# Reading a minibinder's interface with a DtxR-type protein

Our target is an HTH DtxR-type domain-containing protein from Clostridia: MNITASKEDYLKAILHLKEKNGYVRATDVAEALSVKKPSVSIAFGKLAADDLITVHENHQVDLTKAGYDIAAKINHSYETVKQFLCSIGVPEKVAEHDACRVEHYLSQESVVSIGGLVGEKTKNRQGEDTGQIDSGQKSEKRGGTQYGEKQYGGK

Our starting design is a 92-residue minibinder: MRERLRKIMKSFASLAAYLPDDEEEALEYMDAIIDEAPNDPEFGFDGLDEMEEFFREFLNEYLPYLKAKGFNSEELFRRRFSLRLAEVKKRQ

Predicted starting complex, target first:
């Protein structure tokens, strides 16, 4: 039901390491999260008991479908918050740090709303040229469309 | 002992034997597990008896993995286990 922030950090780390390296070992997770090896073993025992990961006989780790779904959802929250913070001027490293801290505690409803704001910011910037020209900038998925159109210089 | 706790124990006994590079590290690894698990709310031991049962079953699963890795000092592990478990029980 509710999963702890610590377990979500482990699942996200496993997802990223699998995408990066094609395999995941406990020592890789320990390094990625800056935790000690015994702590990783305990976390993996809990995650495996909840059927969120599989620890194979060769001691590599894979996400189950349930584990993947949680990791992907948290990663989506992370990316959305990071993109929003960057769009309002937060330096990327600060945005990464803050998004990692916040990602565990946002409802899906909040994440969707924040994502909508990112799309509106992107549209406003693109619309700055008013356009003239023809119109062609569209991005339905996010958000929006415009300006650009006017004061933009020599138009 | 509850089934979830047994799953946790089985999942990490093999890793706990695999990850250490030598017997001394394996002893320290065992100590760390015995120290951390009682303080973890997700274990949620139902009293000292369940906690003790969990750790004794862990040791029984762990020792064969250590032996398979070539760590053959079983009596050293059993002594260290008993000492460490007694220390943890005093804190409960």

Let's begin with the site. It centres on a target helix that presents Lys37 and Lys46, with Pro38, Ile42 and Phe44 between them. The target's Lys7 lies nearby, as do its strand residues Val55 and His59.

The binder's first helix lays Ile8, Phe12, Leu15 and Leu19 against this surface. Its second helix and the following loop supply Glu25, Asp40 and Glu42, which pair with target Lys37, Lys46 and Lys7, respectively.

All the structures and binding effects here are computed, with none measured in a laboratory. Every mutation is made in the binder, on the running best, which at first is the starting design.

## Glutamate 25 to methionine, glutamate 42 to asparagine

If this pair is tested, it is predicted to come out far behind the running best. Both mutations remove a negative charge, giving up the salt bridges to target Lys37 and Lys7. The variant cannot be placed reliably on the target, so lost charge pairing is only a plausible explanation.

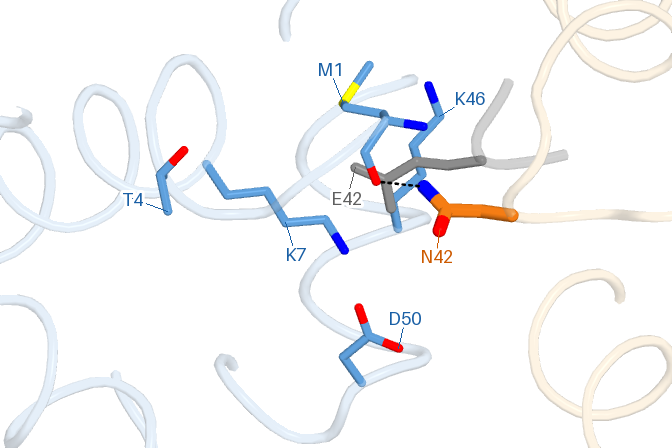
Glutamate 42 to asparagine near target Lys7, Lys46 and Asp50, with the old side chain gray, the new one orange and target residues blue. In every panel, a dashed line is a polar contact in that particular model; a bond that most other predictions lack is treated as absent in the text.

## Aspartate 40 to asparagine, glutamate 42 to aspartate

These mutations, when placed in the running best, shift predicted binding sharply for the worse. Both look conservative, yet one neutralizes the loop's partner for target Lys46 and the other shortens its reach toward target Lys7. No dependable bound structure emerges, and we cannot divide the blame.

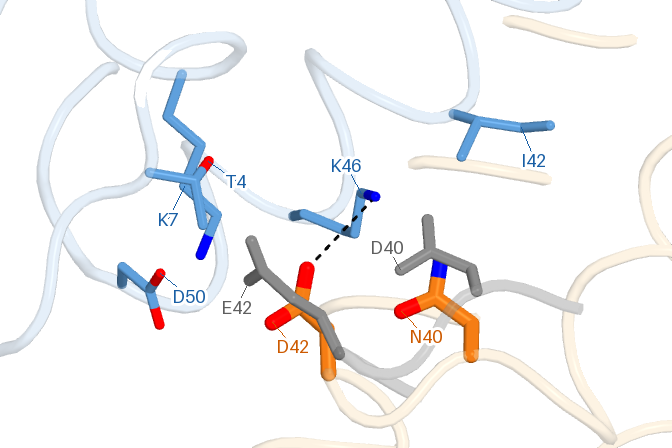
Aspartate 40 to asparagine and glutamate 42 to aspartate, near target Lys7, Lys46 and Asp50.

## Serine 14 to arginine, leucine 15 to threonine

Our calculations indicate that this first-helix pair strongly favors complex formation. Serine's hydrogen bond to target His59 gives way to an arginine that lies against that ring and bonds to the backbone of target Val55. Threonine makes lighter contact than leucine, which nestles against target Phe44, Val55 and His59. Arginine's reach may help, but neither mutation is isolated. We carry both forward.

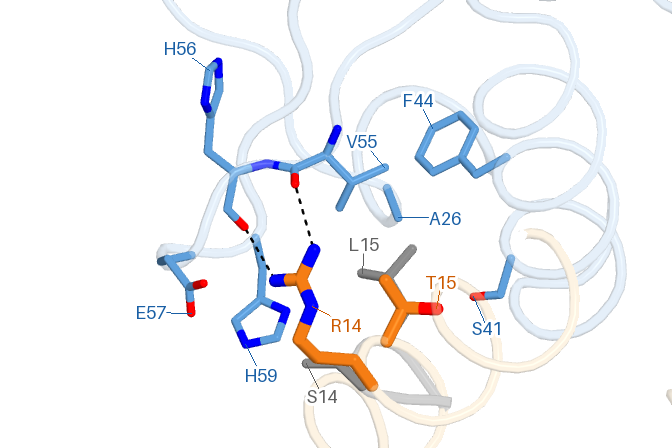
Serine 14 to arginine and leucine 15 to threonine, beside target Phe44, Val55 and His59.

## Arginine 14 to asparagine, alanine 32 to proline

The model suggests that these mutations leave affinity lower than before. The shorter asparagine loses the hydrogen bond to target Val55. Proline gains contact with target Pro38 but may strain the binder's second helix, where Glu36 loses its bond to target Ser39. Either mutation could be responsible.

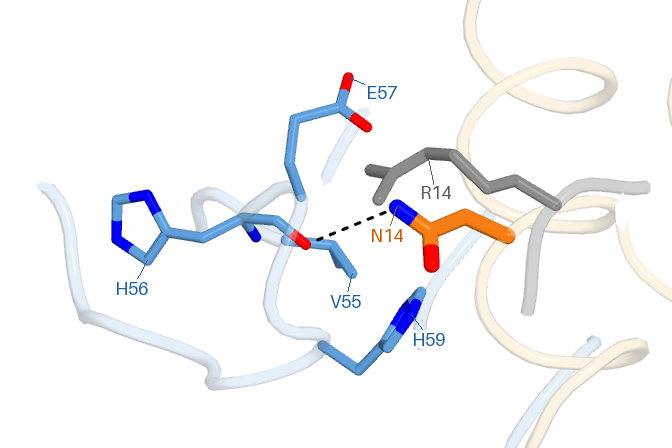
Arginine 14 to asparagine, beside target Val55 and His59.

## Arginine 56 to asparagine

For this variant, the interface is predicted to bind worse. Position 56 sits in the binder's third helix, and neither side chain keeps contact with the target. Elsewhere, binder Arg14 slips off target His59 while binder Ala32 settles against target Pro38, so the effect seems indirect.

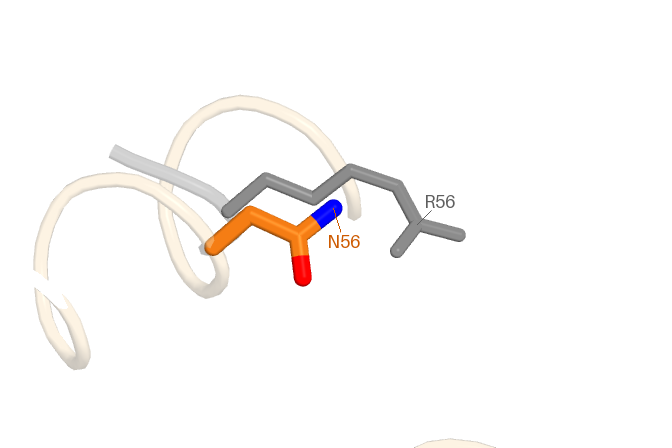
Arginine 56 to asparagine, with no target residue close enough to draw.

## Glutamate 25 to arginine, glutamate 42 to lysine

Relative to the running best, these charge reversals make the predicted interaction much weaker. Positive side chains replace the acidic partners of target Lys37 and Lys7. Repulsion is the natural inference, though we have no trustworthy bound structure to check it against.

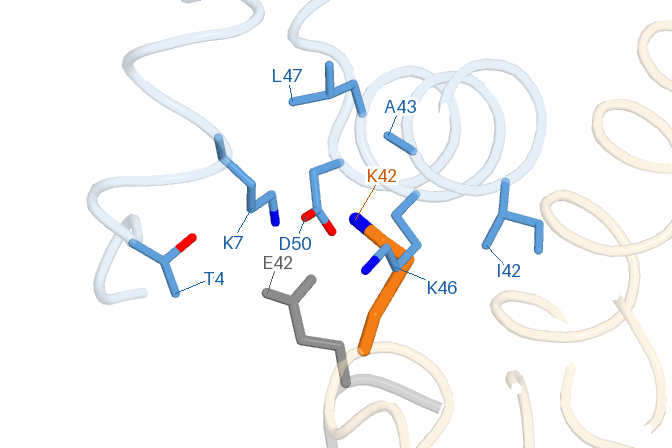
Glutamate 42 to lysine, laid onto the earlier design's pose near target Lys7, Lys46 and Asp50.

## Glutamate 42 to valine

Tested alone, valine at 42 is expected to fall far behind the running best. Glutamate pairs with target Lys7 and rests against target Lys46, whereas valine holds no lasting contact. The binder also shifts, breaking the salt bridge from its Arg4 to target Asp50. This short, branched side chain apparently offers too little in exchange for glutamate.

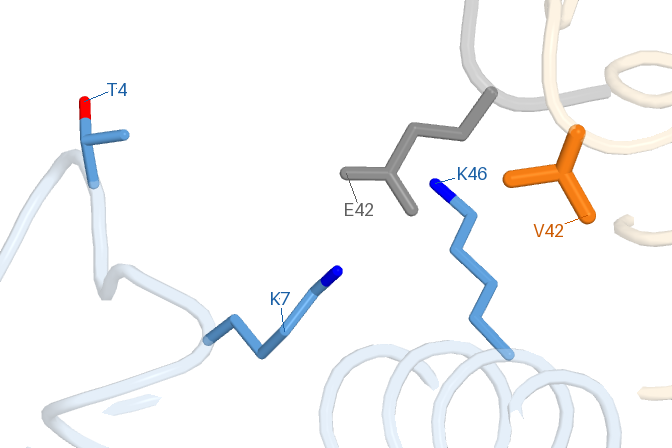
Glutamate 42 to valine, near target Thr4, Lys7 and Lys46.

## Proline 20 to alanine

Alanine at 20, when placed in the running best, favorably shifts computed binding. Neither residue engages the target from this loop after the first helix, although binder Glu42 gains a hydrogen bond to target Thr4. Perhaps removing proline's rigid ring lets the backbone settle more comfortably. We keep Ala20.

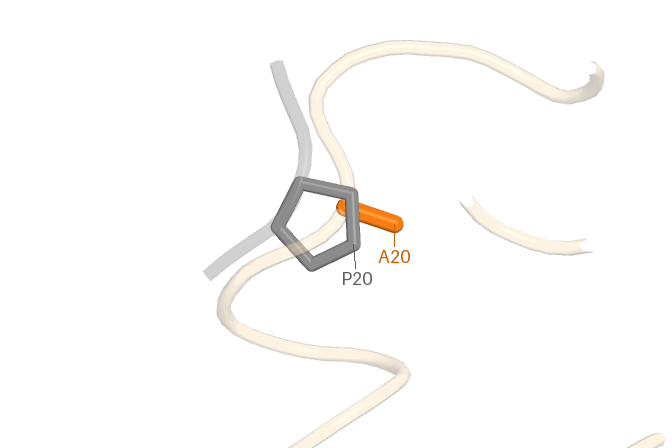
Proline 20 to alanine, with no target residue near enough to show.

## Arginine 14 to valine, glutamate 42 to valine

Our calculations indicate that the two valines strongly disfavor complex formation. Binder Val14 touches target Val55, Glu57 and His59 but cannot make arginine's hydrogen bond. Binder Val42 keeps contact with target Lys46 while losing target Thr4 and Lys7. Since Val42 is costly alone, it may account for much of this drop.

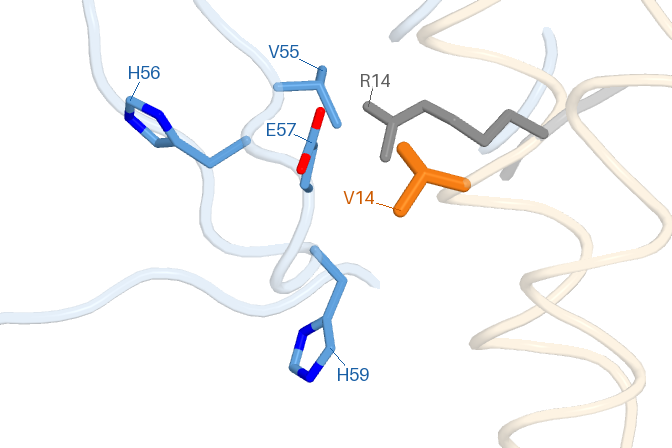
Arginine 14 to valine, beside target Val55, Glu57 and His59.

## Arginine 14 to threonine, glutamate 36 to alanine

The model suggests that this pair leaves affinity about where it is. Hydrogen bonds to target Val55 and Ser39 disappear, and the smaller side chains only graze target His59 and Ile42. The contacts don't explain this tolerance, but neither bond looks indispensable. The running best stays.

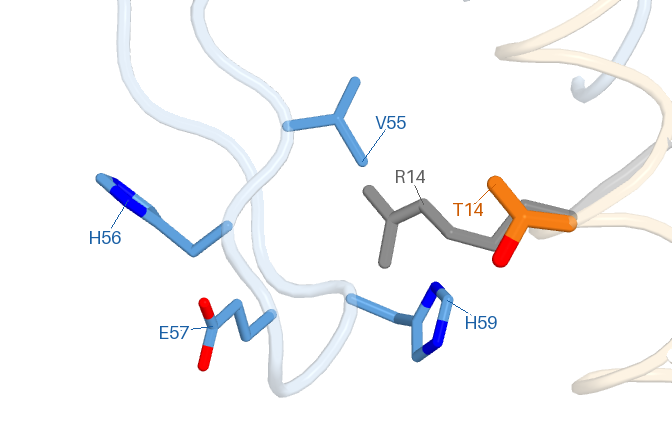
Arginine 14 to threonine, beside target Val55 and His59.

## Arginine 14 to lysine, arginine 56 to asparagine

For this variant, the modelled interface binds better. Lysine only brushes target Val55, but the binder repositions. Its own Lys7 now pairs with target Asp51 and bonds to the backbone of target Ala49, while its Ser11 bonds to the backbone of target Gly45.

Recall that Asn56 alone is unfavorable in an earlier design. The gain may therefore come from lysine or from the combination, plausibly through the new placement. Both mutations go forward.

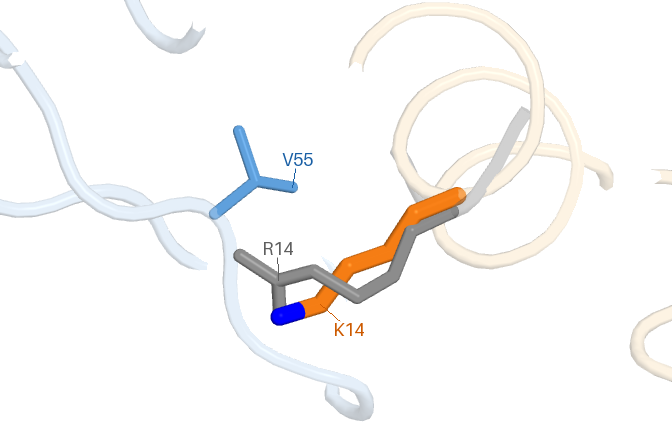
Arginine 14 to lysine beside target Val55, with the old binder laid onto the new pose.

## Glutamate 42 to tryptophan

Relative to the running best, tryptophan makes the predicted interaction neither appreciably stronger nor weaker. The salt bridge to target Lys7 goes, but the broad ring lies against target Lys46 and Ala49. That packing may compensate in a way valine's cannot, although the binder around it has also changed. We retain glutamate.

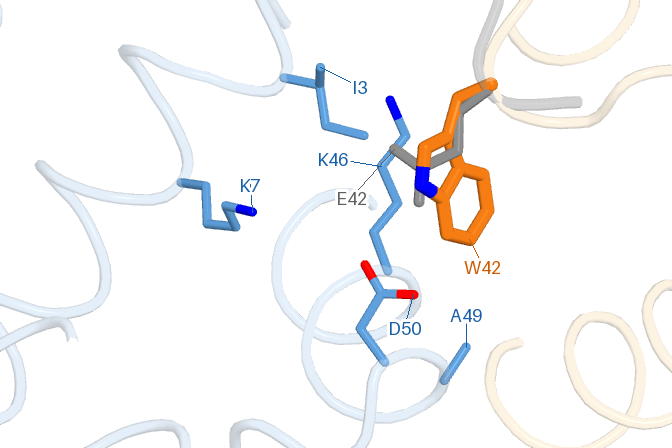
Glutamate 42 to tryptophan, near target Lys7, Lys46 and Ala49.

## Leucine 19 to asparagine

If this mutation is tested, the prediction puts it far behind the running best. From the end of the first helix, leucine fits among target Ala26, Ser41, Phe44, Val55 and His59. Asparagine only skims that patch, and its polar amide is probably a poor match for a largely nonpolar surface.

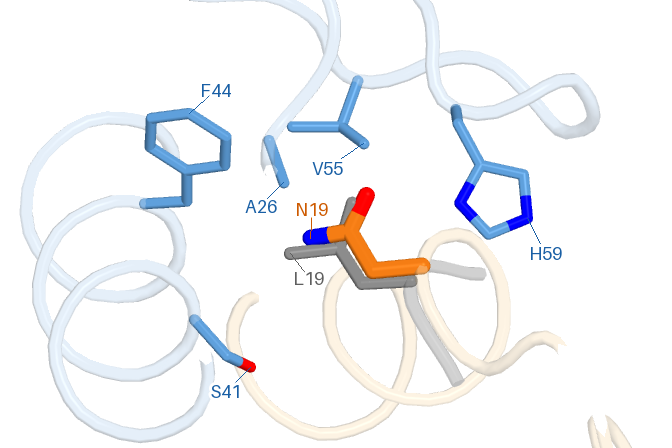
Leucine 19 to asparagine, among target Ala26, Ser41, Phe44, Val55 and His59.

## Aspartate 21 to tyrosine, alanine 32 to phenylalanine

These aromatics, when placed in the running best, leave predicted binding essentially unchanged. In the loop, tyrosine trades a salt bridge to target Lys37 and a hydrogen bond to target His59 for packing against that histidine. Phenylalanine spreads over target Pro38, Ser39 and Ile42. Gains and losses may cancel, and we keep neither.

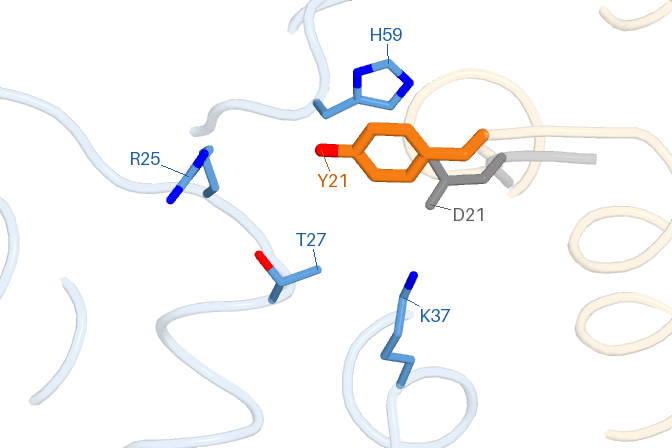
Aspartate 21 to tyrosine, near target Lys37 and His59.

## Methionine 30 to glutamine, arginine 84 to glutamate

Our calculations indicate that this pair disfavors complex formation. These positions, in the binder's second and fourth helices, have no persistent target contact before or after. The interface offers no explanation, though an effect on the binder's own fold is possible.

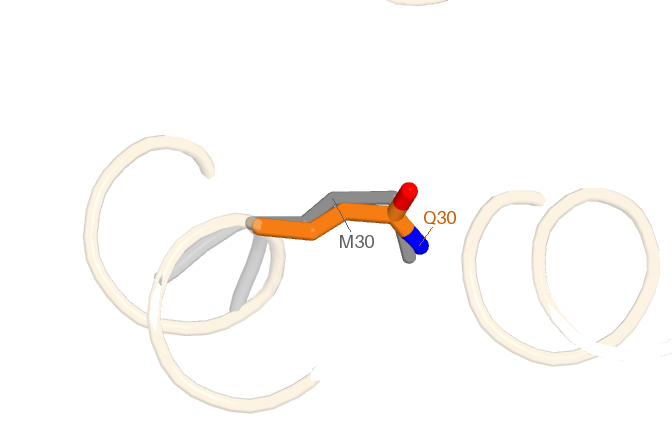
Methionine 30 to glutamine, with no target residue within drawing range.

## Phenylalanine 12 to tryptophan

The model suggests that tryptophan leaves affinity roughly where it is. Both rings cover target Ile42, Gly45 and Lys46. Tryptophan adds a hydrogen bond to the backbone of target Ile42, but binder Leu19 loses contact with target Phe44, perhaps offsetting it. Phenylalanine stays.

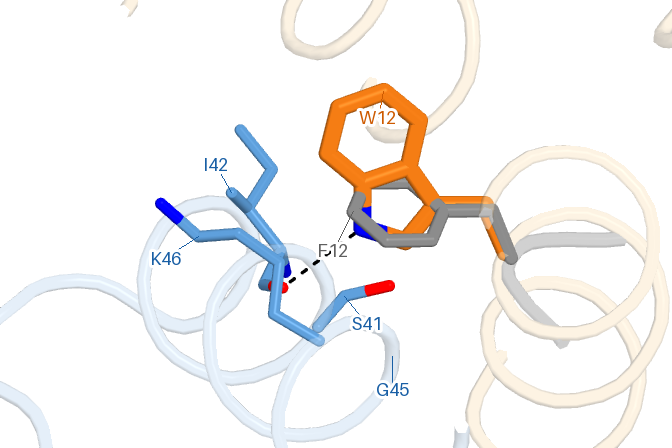
Phenylalanine 12 to tryptophan, beside target Ile42, Gly45 and Lys46.

## Lysine 7 to arginine, asparagine 60 to glutamate

For this variant, the interface is expected to bind much as before. Arginine preserves the bond to the backbone of target Ala49 but loses the salt bridge to target Asp51, suggesting that this bridge is dispensable. Binder position 60, in the third helix, stays uninvolved. We adopt neither mutation.

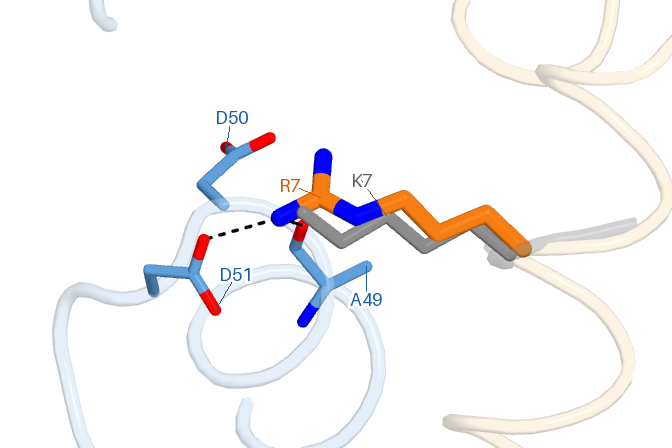
Lysine 7 to arginine, near target Ala49, Asp50 and Asp51.

## Asparagine 39 to histidine, glutamate 61 to aspartate

Relative to the running best, this pair makes no clear difference to the computed interaction. Neither position, in the binder's second and third helices, holds onto the target before or after, which fits that result. The running best is unchanged.

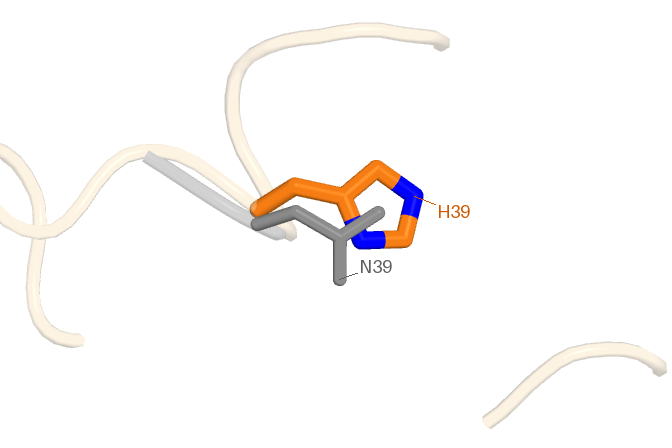
Asparagine 39 to histidine, with no target residue close enough to appear.

## What this target wants from a binder

The overall best design carries Lys14, Thr15, Ala20 and Asn56: MRERLRKIMKSFAKTAAYLADDEEEALEYMDAIIDEAPNDPEFGFDGLDEMEEFFNEFLNEYLPYLKAKGFNSEELFRRRFSLRLAEVKKRQ

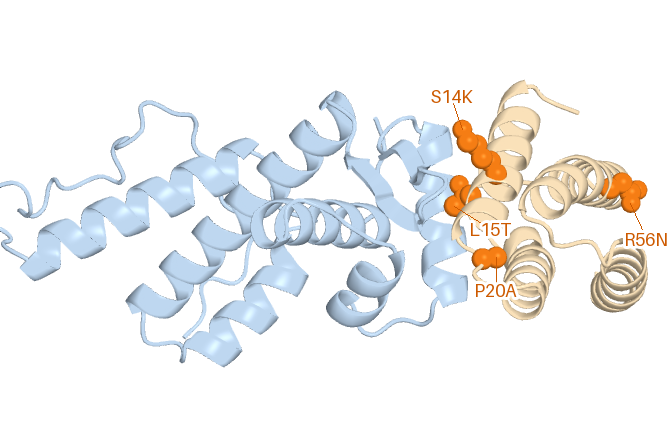
The final complex, with the target pale blue, the binder pale orange and side chains that differ from the start as orange spheres.

This design is predicted to bind far better than the start, and its interface is modelled with confidence. So what should we take away?

Along the binder's first helix, the predictions favor nonpolar packing. The clearest case is Leu19, on the patch around target Phe44 and Val55, where polar asparagine is very costly. Binder position 12 accepts either phenylalanine or tryptophan over target Ile42 and Gly45. Binder Tyr18 and Tyr29 add packing, and Ser11 bonds to the target's backbone, though these three go untested.

Facing the target's lysines, the predictions favor keeping acids at binder positions 25, 40 and 42, with the evidence for 25 and 40 coming only from paired mutations. At 42, tryptophan is a workable alternative. Avoid valine there, and avoid making both 25 and 42 positive.

Finally, the predictions favor binder Lys14, Thr15 and Asn56 in combination, and alanine over proline at 20. Positions without steady target contact can still move predicted binding, so judge each mutation in the design that will carry it.